# Design review: a beta-rich minibinder against a soluble ligand binding domain

The target is a soluble ligand binding domain-containing protein from Coraliomarginita sinensis, possibly a single domain of the full protein. The binder is a minibinder of 83 residues, built mostly from beta strands. Structures and binding outcomes alike are computed here; none of them has been measured in an experiment.

Target sequence: MVTVLGHGVVEGKEGHYYFKTGYTLRQLLTDGTVELIKYPARVIRIQRESDKKKIISVDRKKLIEDPNIDGFTLKEGDIIYITEPFL

Starting design: HELDVTITRDKDGDLEFYAYVRKDRREYKLNPAYGEDGETVDFWPEDNPNKSLPATYDKKKDTFTFRYKDKNGNEVYIPVKPQ

Predicted starting complex, target first:
């Protein structure tokens, strides 16, 4: 189970998402599971349960468009922040 | 430029990031989140984690290049070196 939060997610669609082992962030963003606003932030922030002090950045555009980039395998307890552009 | 970024070092050598936004007439302290690719960085104002200011770090040049869209929809790139 992962948690998806932030104002880059359509209202009412933030929350907990269940997945099978091996599921990736690329799949989560492209298979219709999570609904995003029209212009979400380009970069997604991820906090892992194993190292809560570290926040990982993933470039959403590169993740979706470049098949040579690792799809970012999700782990139990991941918190995924999808936000809005600052400017 | 709408955005003016300053990067300084604290006493321990750790980088601190500040953004002045002209339309707001205020400075924001930015928190970084680094990507595993060694290049991608996301910044967020410490008082508003629901905002995102993307940048690219070039290790060879020791330069952060911040990116935003201006009011006309054009991409603006702001290269900044730590002081």
């Amino acid at each position: 189970m992962v948690t998806v939060l932030g104002h880059g997610v359509v209202e009412g669609k933030e929350g907990h998402y269940y997945f099978k082992t091996g599921y990736t962030l690329r799949q989560l963003l492209t298979d219709g599971t999570v609904e995003l606003i029209k212009y979400p932030a380009r970069v997604i922030r991820i906090q892992r349960e194993s190292d809560k002090k570290k926040i990982i950045s993933v470039d959403r555009k590169k993740l979706i468009e470049d098949p040579n980039i690792d799809g970012f395998t999700l782990k139990e307890g991941d918190i995924i922040y999808i936000t809005e552009p600052f400017l | 430029h709408e955005l003016d970024v300053t990067i300084t070092r604290d006493k321990d050598g750790d980088l601190e990031f500040y953004a002045y936004v002209r339309k707001d007439r205020r400075e924001y302290k930015l928190n970084p989140a680094y990507g595993e690719d060694g290049e991608t960085v996301d910044f967020w104002p410490e008082d508003n984690p629901n905002k995102s200011l993307p940048a690219t770090y070039d290790k060879k040049k020791d330069t952060f290049t911040f990116r935003y869209k201006d009011k006309n929809g054009n991409e603006v790139y702001i290269p900044v070196k730590p002081q």

The starting design is modelled against two neighboring parts of the target. One is a strand region running through Val43 and Arg45 and on to Ile55, Ile56, Ser57 and Asp59. The other is the C-terminal tail, where Glu84, Phe86 and Leu87 lie within reach.

Binder strands 3 and 4 cover the first part. The backbones of Ala33 and Tyr34 hydrogen-bond with target Ser57, while Trp44 lies against target Arg45 and Ile55. Asp42 forms a salt bridge with target Arg45, and Glu39, in the loop between the strands, forms another with target Lys62.

The tail is held by a greasy group on the binder: Leu3, Val21, Tyr28, Pro45, Leu53 and Tyr68 gather around target Phe86 and Leu87. The loop from Pro49 to Ser52 adds backbone hydrogen bonds to Arg45, Glu84 and Phe86 of the target, and the Asn50 side chain bonds to the backbone of target His7. At the edge, on strand 6, binder Arg67 sits near target Arg42.

## 1. p.Arg67Tyr

The first mutant carries one replacement on strand 6, p.Arg67Tyr, and it is predicted to be beneficial. It becomes the working design.

In the starting design, Arg67 places a positive charge close to target Arg42, which is also positive. Tyr67 is neutral and makes no lasting contact with the target. The gain therefore probably comes from removing a repulsion, not from adding a new attraction.

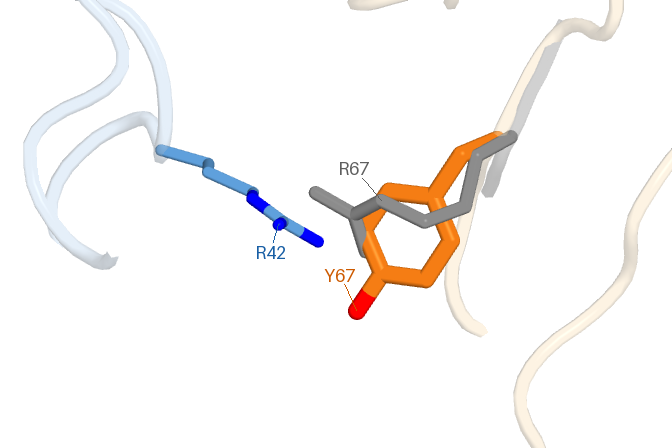
Close-up of p.Arg67Tyr near target Arg42, with the old side chain in gray, the new one in orange and the target in blue. These views use one predicted model apiece and draw its polar contacts as dashes; the discussion ignores those that don't recur across predictions.

## 2. p.Ala33Ile

On strand 3, p.Ala33Ile puts a larger, branched side chain at the center of the strand contact. Predicted affinity falls sharply, and the working design stays as it was.

Ala33 rests on target Arg45 and Ile55, and its backbone hydrogen-bonds to Ser57. Ile33 keeps all of this, so the damage shows in its neighbors. Tyr34 loses its backbone pairing with target Ser57, and Asp42 loses both its packing on Arg45 and a backbone hydrogen bond to Ser57. Tyr67 does gain a contact with target Arg42. The likely reason for the drop is size: the bulkier side chain seems to disturb the fit of the residues around it.

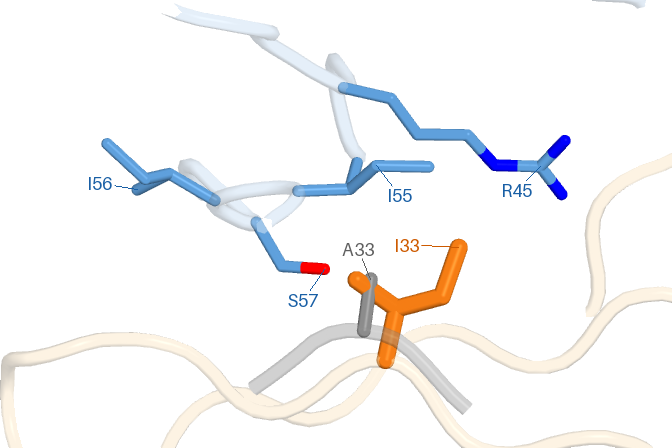
Close-up of p.Ala33Ile with target Arg45, Ile55, Ile56 and Ser57.

## 3. p.Leu53Tyr

The replacement p.Leu53Tyr, on strand 5, exchanges an aliphatic side chain for a large aromatic one with a hydroxyl group. It is predicted to weaken binding by a wide margin and is not kept.

Leu53 packs against target Phe86, and Tyr53 still does. Around it, though, the greasy group rearranges. Val21 loses its hold on both Phe86 and Leu87, and Leu3 moves from Leu87 to Phe86. New contacts from Glu2 to Leu87 and from Tyr68 to Phe86 do not make up for this in the prediction. Tyrosine is probably too large for the space leucine fills.

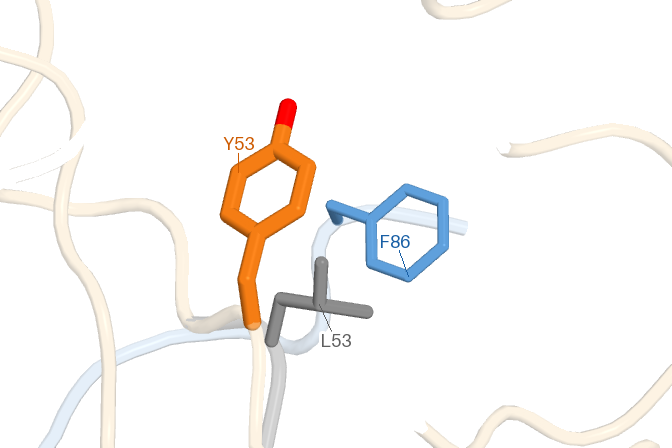
Close-up of p.Leu53Tyr with target Phe86.

## 4. p.Glu39Asn

In the loop between strands 3 and 4, p.Glu39Asn removes a negative charge but leaves a polar side chain. The mutant is predicted to be deleterious, though less severely than the previous one, and the working design is unchanged.

Glu39 forms a salt bridge with target Lys62; Asn39 has no stable partner on the target. Nearby, Ala33 no longer packs on Arg45, Thr40 no longer touches Asp59, and the backbone bond from Asp42 to Ser57 is gone. A neutral amide cannot replace the attraction between glutamate and lysine, which plausibly accounts for at least part of the loss.

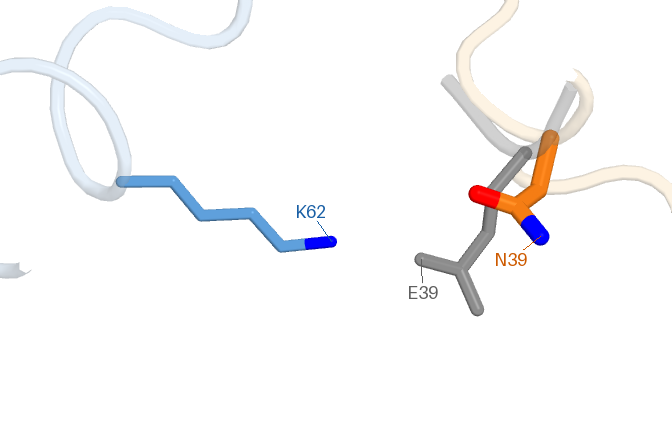
Close-up of p.Glu39Asn with target Lys62.

## 5. p.Ser52Thr

Here p.Ser52Thr adds a single methyl group in the loop before strand 5. Small as the replacement is, predicted affinity is far lower, and the working design carries on without it.

The backbone of Ser52 pairs with the backbones of target Glu84 and Phe86, helping to hold the tail. For the threonine version, the model does not settle on a trustworthy bound arrangement, so its contacts cannot be compared. The available contacts do not explain why so modest a change costs so much.

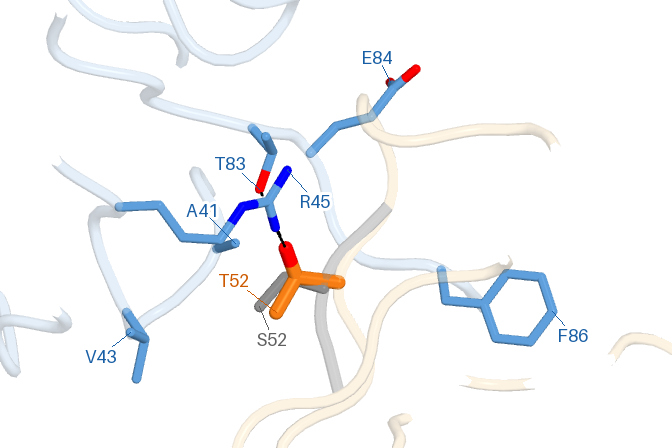
Close-up of p.Ser52Thr with target residues including Arg45, Thr83, Glu84 and Phe86.

## 6. p.Lys51Met and p.Ser52Ala

This mutant pairs two adjacent loop replacements, p.Lys51Met and p.Ser52Ala. Together they are predicted to be strongly deleterious, and neither is carried forward.

In the working design, Lys51 packs on target Phe86 and its backbone hydrogen-bonds to Arg45, while Ser52 makes the backbone pairings with Glu84 and Phe86. The altered loop has no reliable predicted placement on the target, so the fate of these contacts is unknown. Nor can the loss be divided between the two positions, since they change at once.

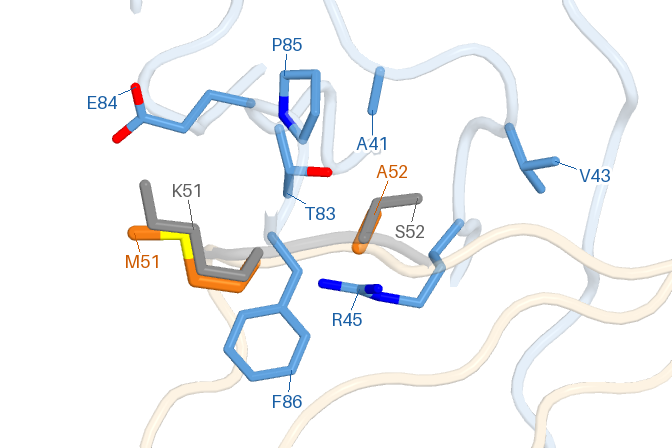
Close-up of p.Lys51Met and p.Ser52Ala with target residues including Arg45, Glu84 and Phe86.

## 7. p.Glu36Lys

The replacement p.Glu36Lys reverses the charge of a loop residue after strand 3. It is predicted to weaken binding, and the working design remains in place.

Glu36 lies against target Ile56. Lys36 loses that contact and brings its positive charge near target Arg48. Repulsion between the two like charges is a reasonable explanation for the drop.

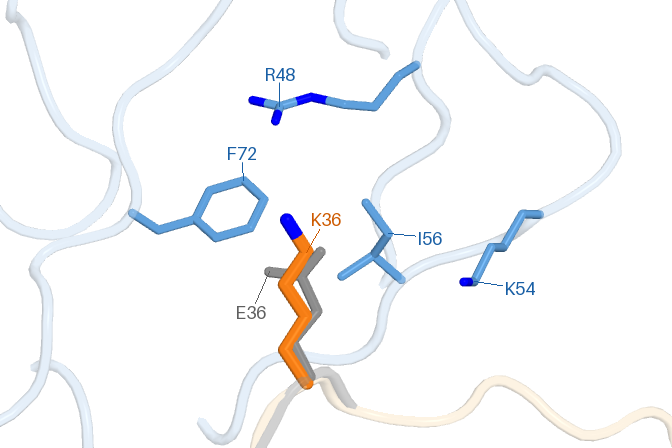
Close-up of p.Glu36Lys with target Arg48, Lys54, Ile56 and Phe72.

## 8. p.Pro32Val and p.Tyr34Trp

Two replacements on strand 3 arrive together: p.Pro32Val and p.Tyr34Trp. The pair is predicted to strengthen binding, and both enter the working design.

Neither Pro32 nor Val32 has a lasting contact with the target. At position 34, tyrosine and tryptophan alike pair with target Ser57 through the backbone. Elsewhere, contacts are lost: Ala33 no longer packs on Arg45, and Asp42 gives up its backbone bond to Ser57. The contacts thus leave the gain unexplained, and nothing here shows which of the two replacements matters, or whether both do.

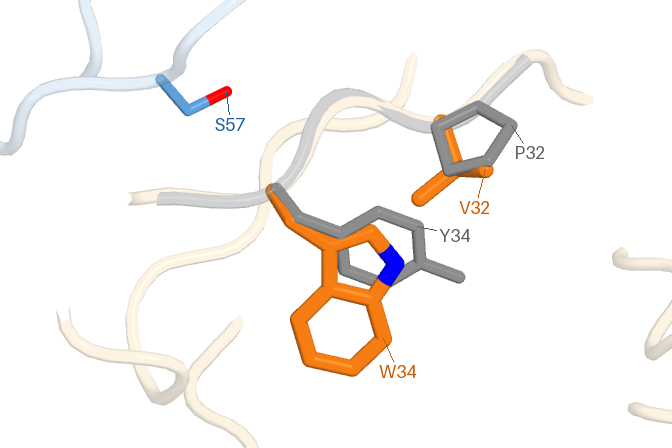
Close-up of p.Pro32Val and p.Tyr34Trp with target Ser57.

## 9. p.Thr40Lys and p.Asn50Tyr

This mutant joins p.Thr40Lys on strand 4 to p.Asn50Tyr in the loop that follows. Predicted affinity falls a long way, and both positions revert.

Thr40 packs on target Val43, Ser57 and Asp59; Lys40 instead sits near Lys62, another positive charge. Asn50 packs on target His7 and hydrogen-bonds to its backbone. Tyr50 gives up both interactions for packing on Leu5, Gly6 and Tyr81, though its backbone pairing with Glu84 survives. The backbone bonds of Ala33 and Trp34 to Ser57 disappear, as does the contact between Glu36 and Ile56. Like charges at position 40 may contribute, but the two replacements cannot be judged separately.

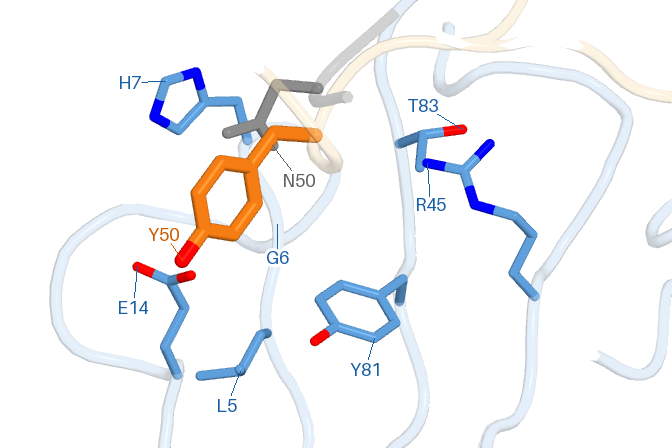
Close-up of p.Asn50Tyr with target residues including Leu5, Gly6, His7 and Tyr81.

## 10. p.Glu36Leu

Position 36 is changed again, this time to a neutral, greasy residue by p.Glu36Leu. The replacement is predicted to be neutral, and the working design is kept as it stands.

Glu36 and Leu36 both pack on target Ile56. Leucine suits a greasy neighbor and, unlike lysine, brings no positive charge toward Arg48, which probably explains why it is tolerated.

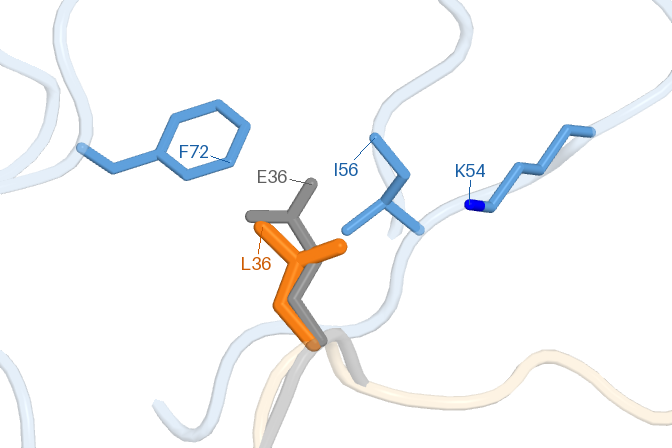
Close-up of p.Glu36Leu with target Lys54, Ile56 and Phe72.

## 11. p.Leu53His

With p.Leu53His, a smaller and more polar ring than tyrosine's is placed on strand 5. The mutant is predicted to be strongly deleterious and is set aside.

His53 touches target Phe86, as leucine does, and reaches Leu87 too. Ser52 gains hydrogen bonds to Arg45 and Thr83, and Pro54 gains packing on Arg42. Against this, Ala33 loses its backbone bond to Ser57, and the salt bridges from Asp37 and Glu39 to Lys62 are gone. Histidine's polarity is probably a poor match for the greasy surroundings of Phe86, even with contact maintained.

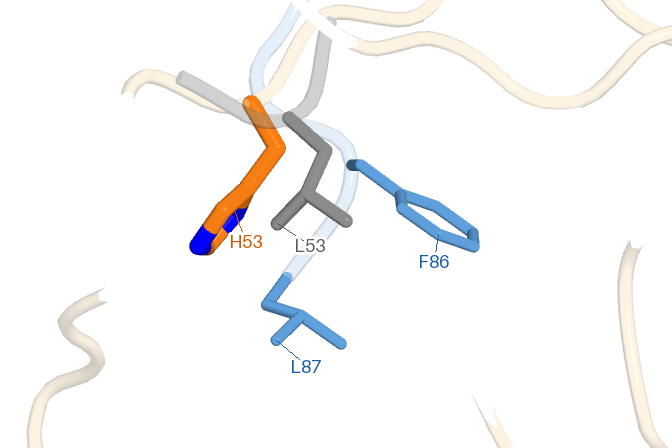
Close-up of p.Leu53His with target Phe86 and Leu87.

## 12. p.Leu53Gly

The same position now loses its side chain altogether through p.Leu53Gly. Binding is predicted to be much weaker, so leucine stays.

Gly53 has almost no contact left with target Phe86. Phe43 of the binder moves onto Phe86, Ser52 bonds to Thr83, and Pro54 packs on Arg42, yet the prediction still drops. Glu36 leaves Ile56, Glu39 loses its salt bridge with Lys62, and the Lys51 backbone loses its bond to Arg45. The simplest reading is that glycine is too small to fill leucine's place.

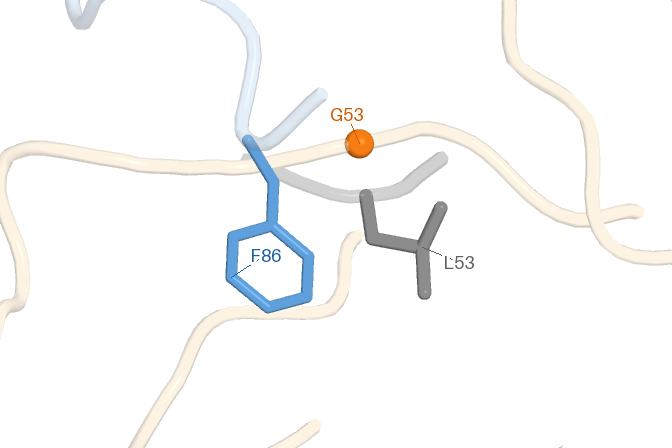
Close-up of p.Leu53Gly with target Phe86.

## 13. p.Glu36Leu and p.Val76Thr

The leucine at position 36 returns, now combined with p.Val76Thr on strand 7. Predicted affinity is essentially level with that of the working design, which is not replaced.

Leu36 again packs on target Ile56, as Glu36 does. Neither valine nor threonine at position 76 has a stable contact with the target. The salt bridges from Asp37 and Glu39 to Lys62 are absent from this model, yet no overall penalty appears.

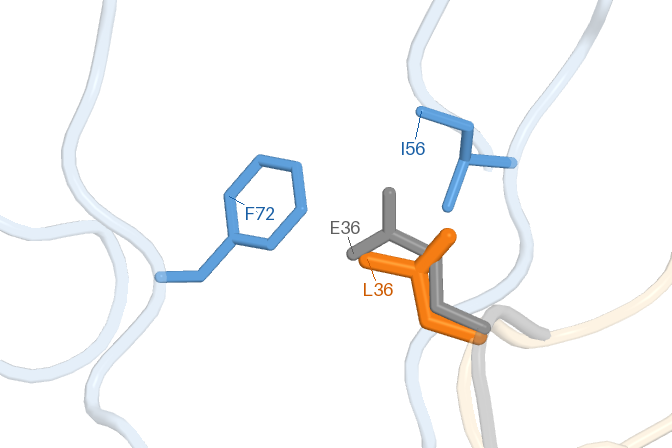
Close-up of p.Glu36Leu with target Ile56 and Phe72.

## 14. p.Asp42Tyr

On strand 4, p.Asp42Tyr trades a small acidic side chain for a large aromatic one. It is predicted to be severely deleterious, and the aspartate is retained.

Asp42 packs on target Val43 and Arg45 and forms a salt bridge with the arginine. The model offers no dependable bound position for Tyr42, so its new surroundings cannot be described. Still, tyrosine lacks the negative charge that pairs with Arg45, and that loss is a likely part of the cause.

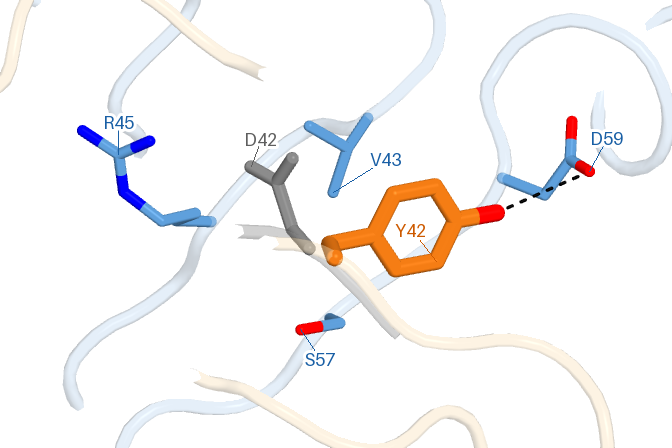
Close-up of p.Asp42Tyr with target Val43, Arg45, Ser57 and Asp59.

## 15. p.Pro45Tyr

Near the end of strand 4, p.Pro45Tyr introduces a much larger side chain facing the target's tail. Predicted affinity is far lower, and proline stays in the working design.

Both Pro45 and Tyr45 pack on target Phe86. With tyrosine, however, Tyr28 loses its own contact with Phe86, Val21 loses Leu87, and the backbone bond from Lys51 to Arg45 breaks. The added bulk probably crowds out neighbors that share the same surface.

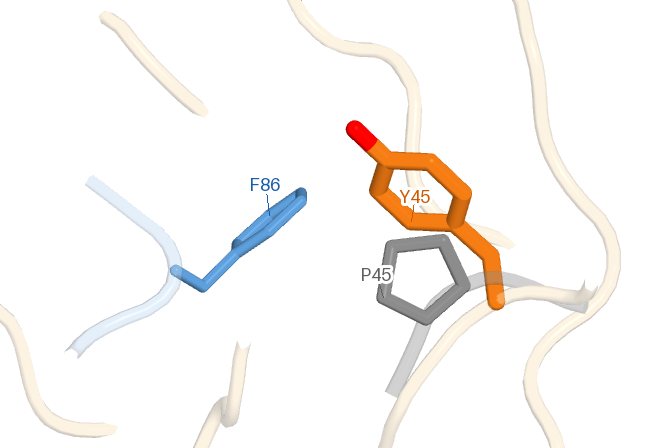
Close-up of p.Pro45Tyr with target Phe86.

## 16. p.Tyr28His and p.Asn50Tyr

Here p.Tyr28His on strand 3 is combined with p.Asn50Tyr in the loop. The pair is predicted to weaken binding greatly, and neither replacement is adopted.

His28 keeps the contact with target Phe86 that Tyr28 makes. Tyr50 packs on Gly6 but loses the interactions with His7 and the backbone pairing with Glu84. Glu36 also comes away from Ile56. The lost contacts at position 50 are a plausible contributor, but the share due to histidine remains unknown.

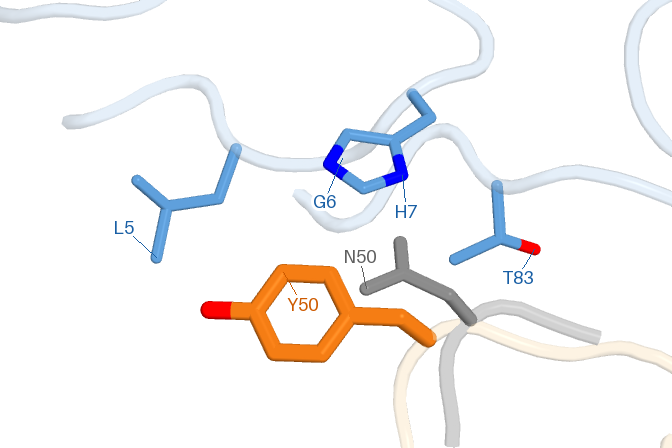
Close-up of p.Asn50Tyr with target Leu5, Gly6, His7 and Thr83.

## 17. p.Val76Thr

This mutant tests p.Val76Thr on strand 7 by itself. It is predicted to be neutral, and the working design keeps its valine.

Neither side chain has a lasting contact with the target, which fits the lack of effect. As in the earlier mutant with Thr76, the salt bridges from Asp37 and Glu39 to Lys62 are missing from the model without a predicted cost.

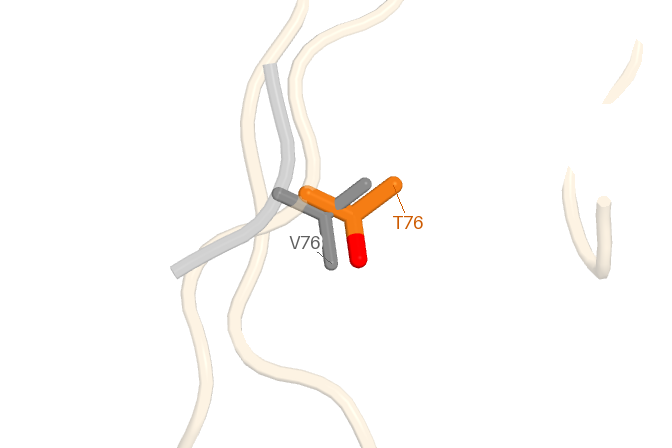
Close-up of p.Val76Thr, with no target residue close enough to be drawn.

## The final design

The best design overall is the working design formed by p.Arg67Tyr, p.Pro32Val and p.Tyr34Trp. Its predicted affinity is much higher than that of the starting design, and its bound arrangement is modelled with confidence. The strand contacts, the greasy group around the tail and the loop from Pro49 to Ser52 all remain in place.

Final design: HELDVTITRDKDGDLEFYAYVRKDRREYKLNVAWGEDGETVDFWPEDNPNKSLPATYDKKKDTFTFYYKDKNGNEVYIPVKPQ

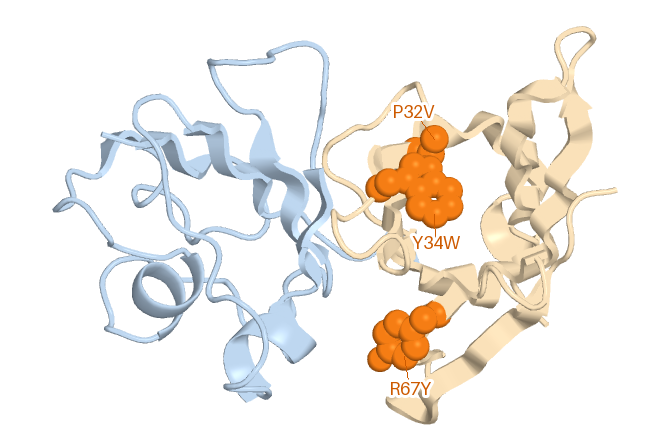
The whole final complex, with the target in pale blue, the binder in pale orange and the side chains that differ from the start as orange spheres.

## What this target wants from a binder

The predictions favor a greasy, well-fitted cover over target Phe86 and Leu87. Leu53 is the best-tested part of it: tyrosine, histidine and glycine all score far worse in prediction, although the first two still touch Phe86. A medium-sized aliphatic side chain appears to be needed, and contact alone is not enough. Proline at 45 is likewise favored over tyrosine. Leu3, Val21 and Tyr68 share this surface but are not varied, and Tyr28 changes only alongside another residue.

Against the strand region, the predictions favor a small residue at 33, where alanine leaves room for the backbone bonds to Ser57. Aspartate at 42 suits the positive charge of Arg45. Valine at 32 and tryptophan at 34 are favored as a pair, with their separate effects unresolved.

Charge matters around the edges. An acid at 39 is favored near Lys62, although the Thr76 mutants suggest that a persistent salt bridge is not essential. Position 36 accepts glutamate or leucine but not lysine, and position 67 is better without arginine. Added positive charge near Arg42, Arg48 or Lys62 is best avoided, though the evidence at position 40 is clouded by a second replacement.

In the loop, serine at 52 is favored over threonine for reasons the contacts do not reveal. Asparagine at 50 looks worth keeping for its bonds to His7, but tyrosine there is tried only in company, and Lys51 is never tested alone. Position 76 lies away from the interface and appears free to vary between valine and threonine.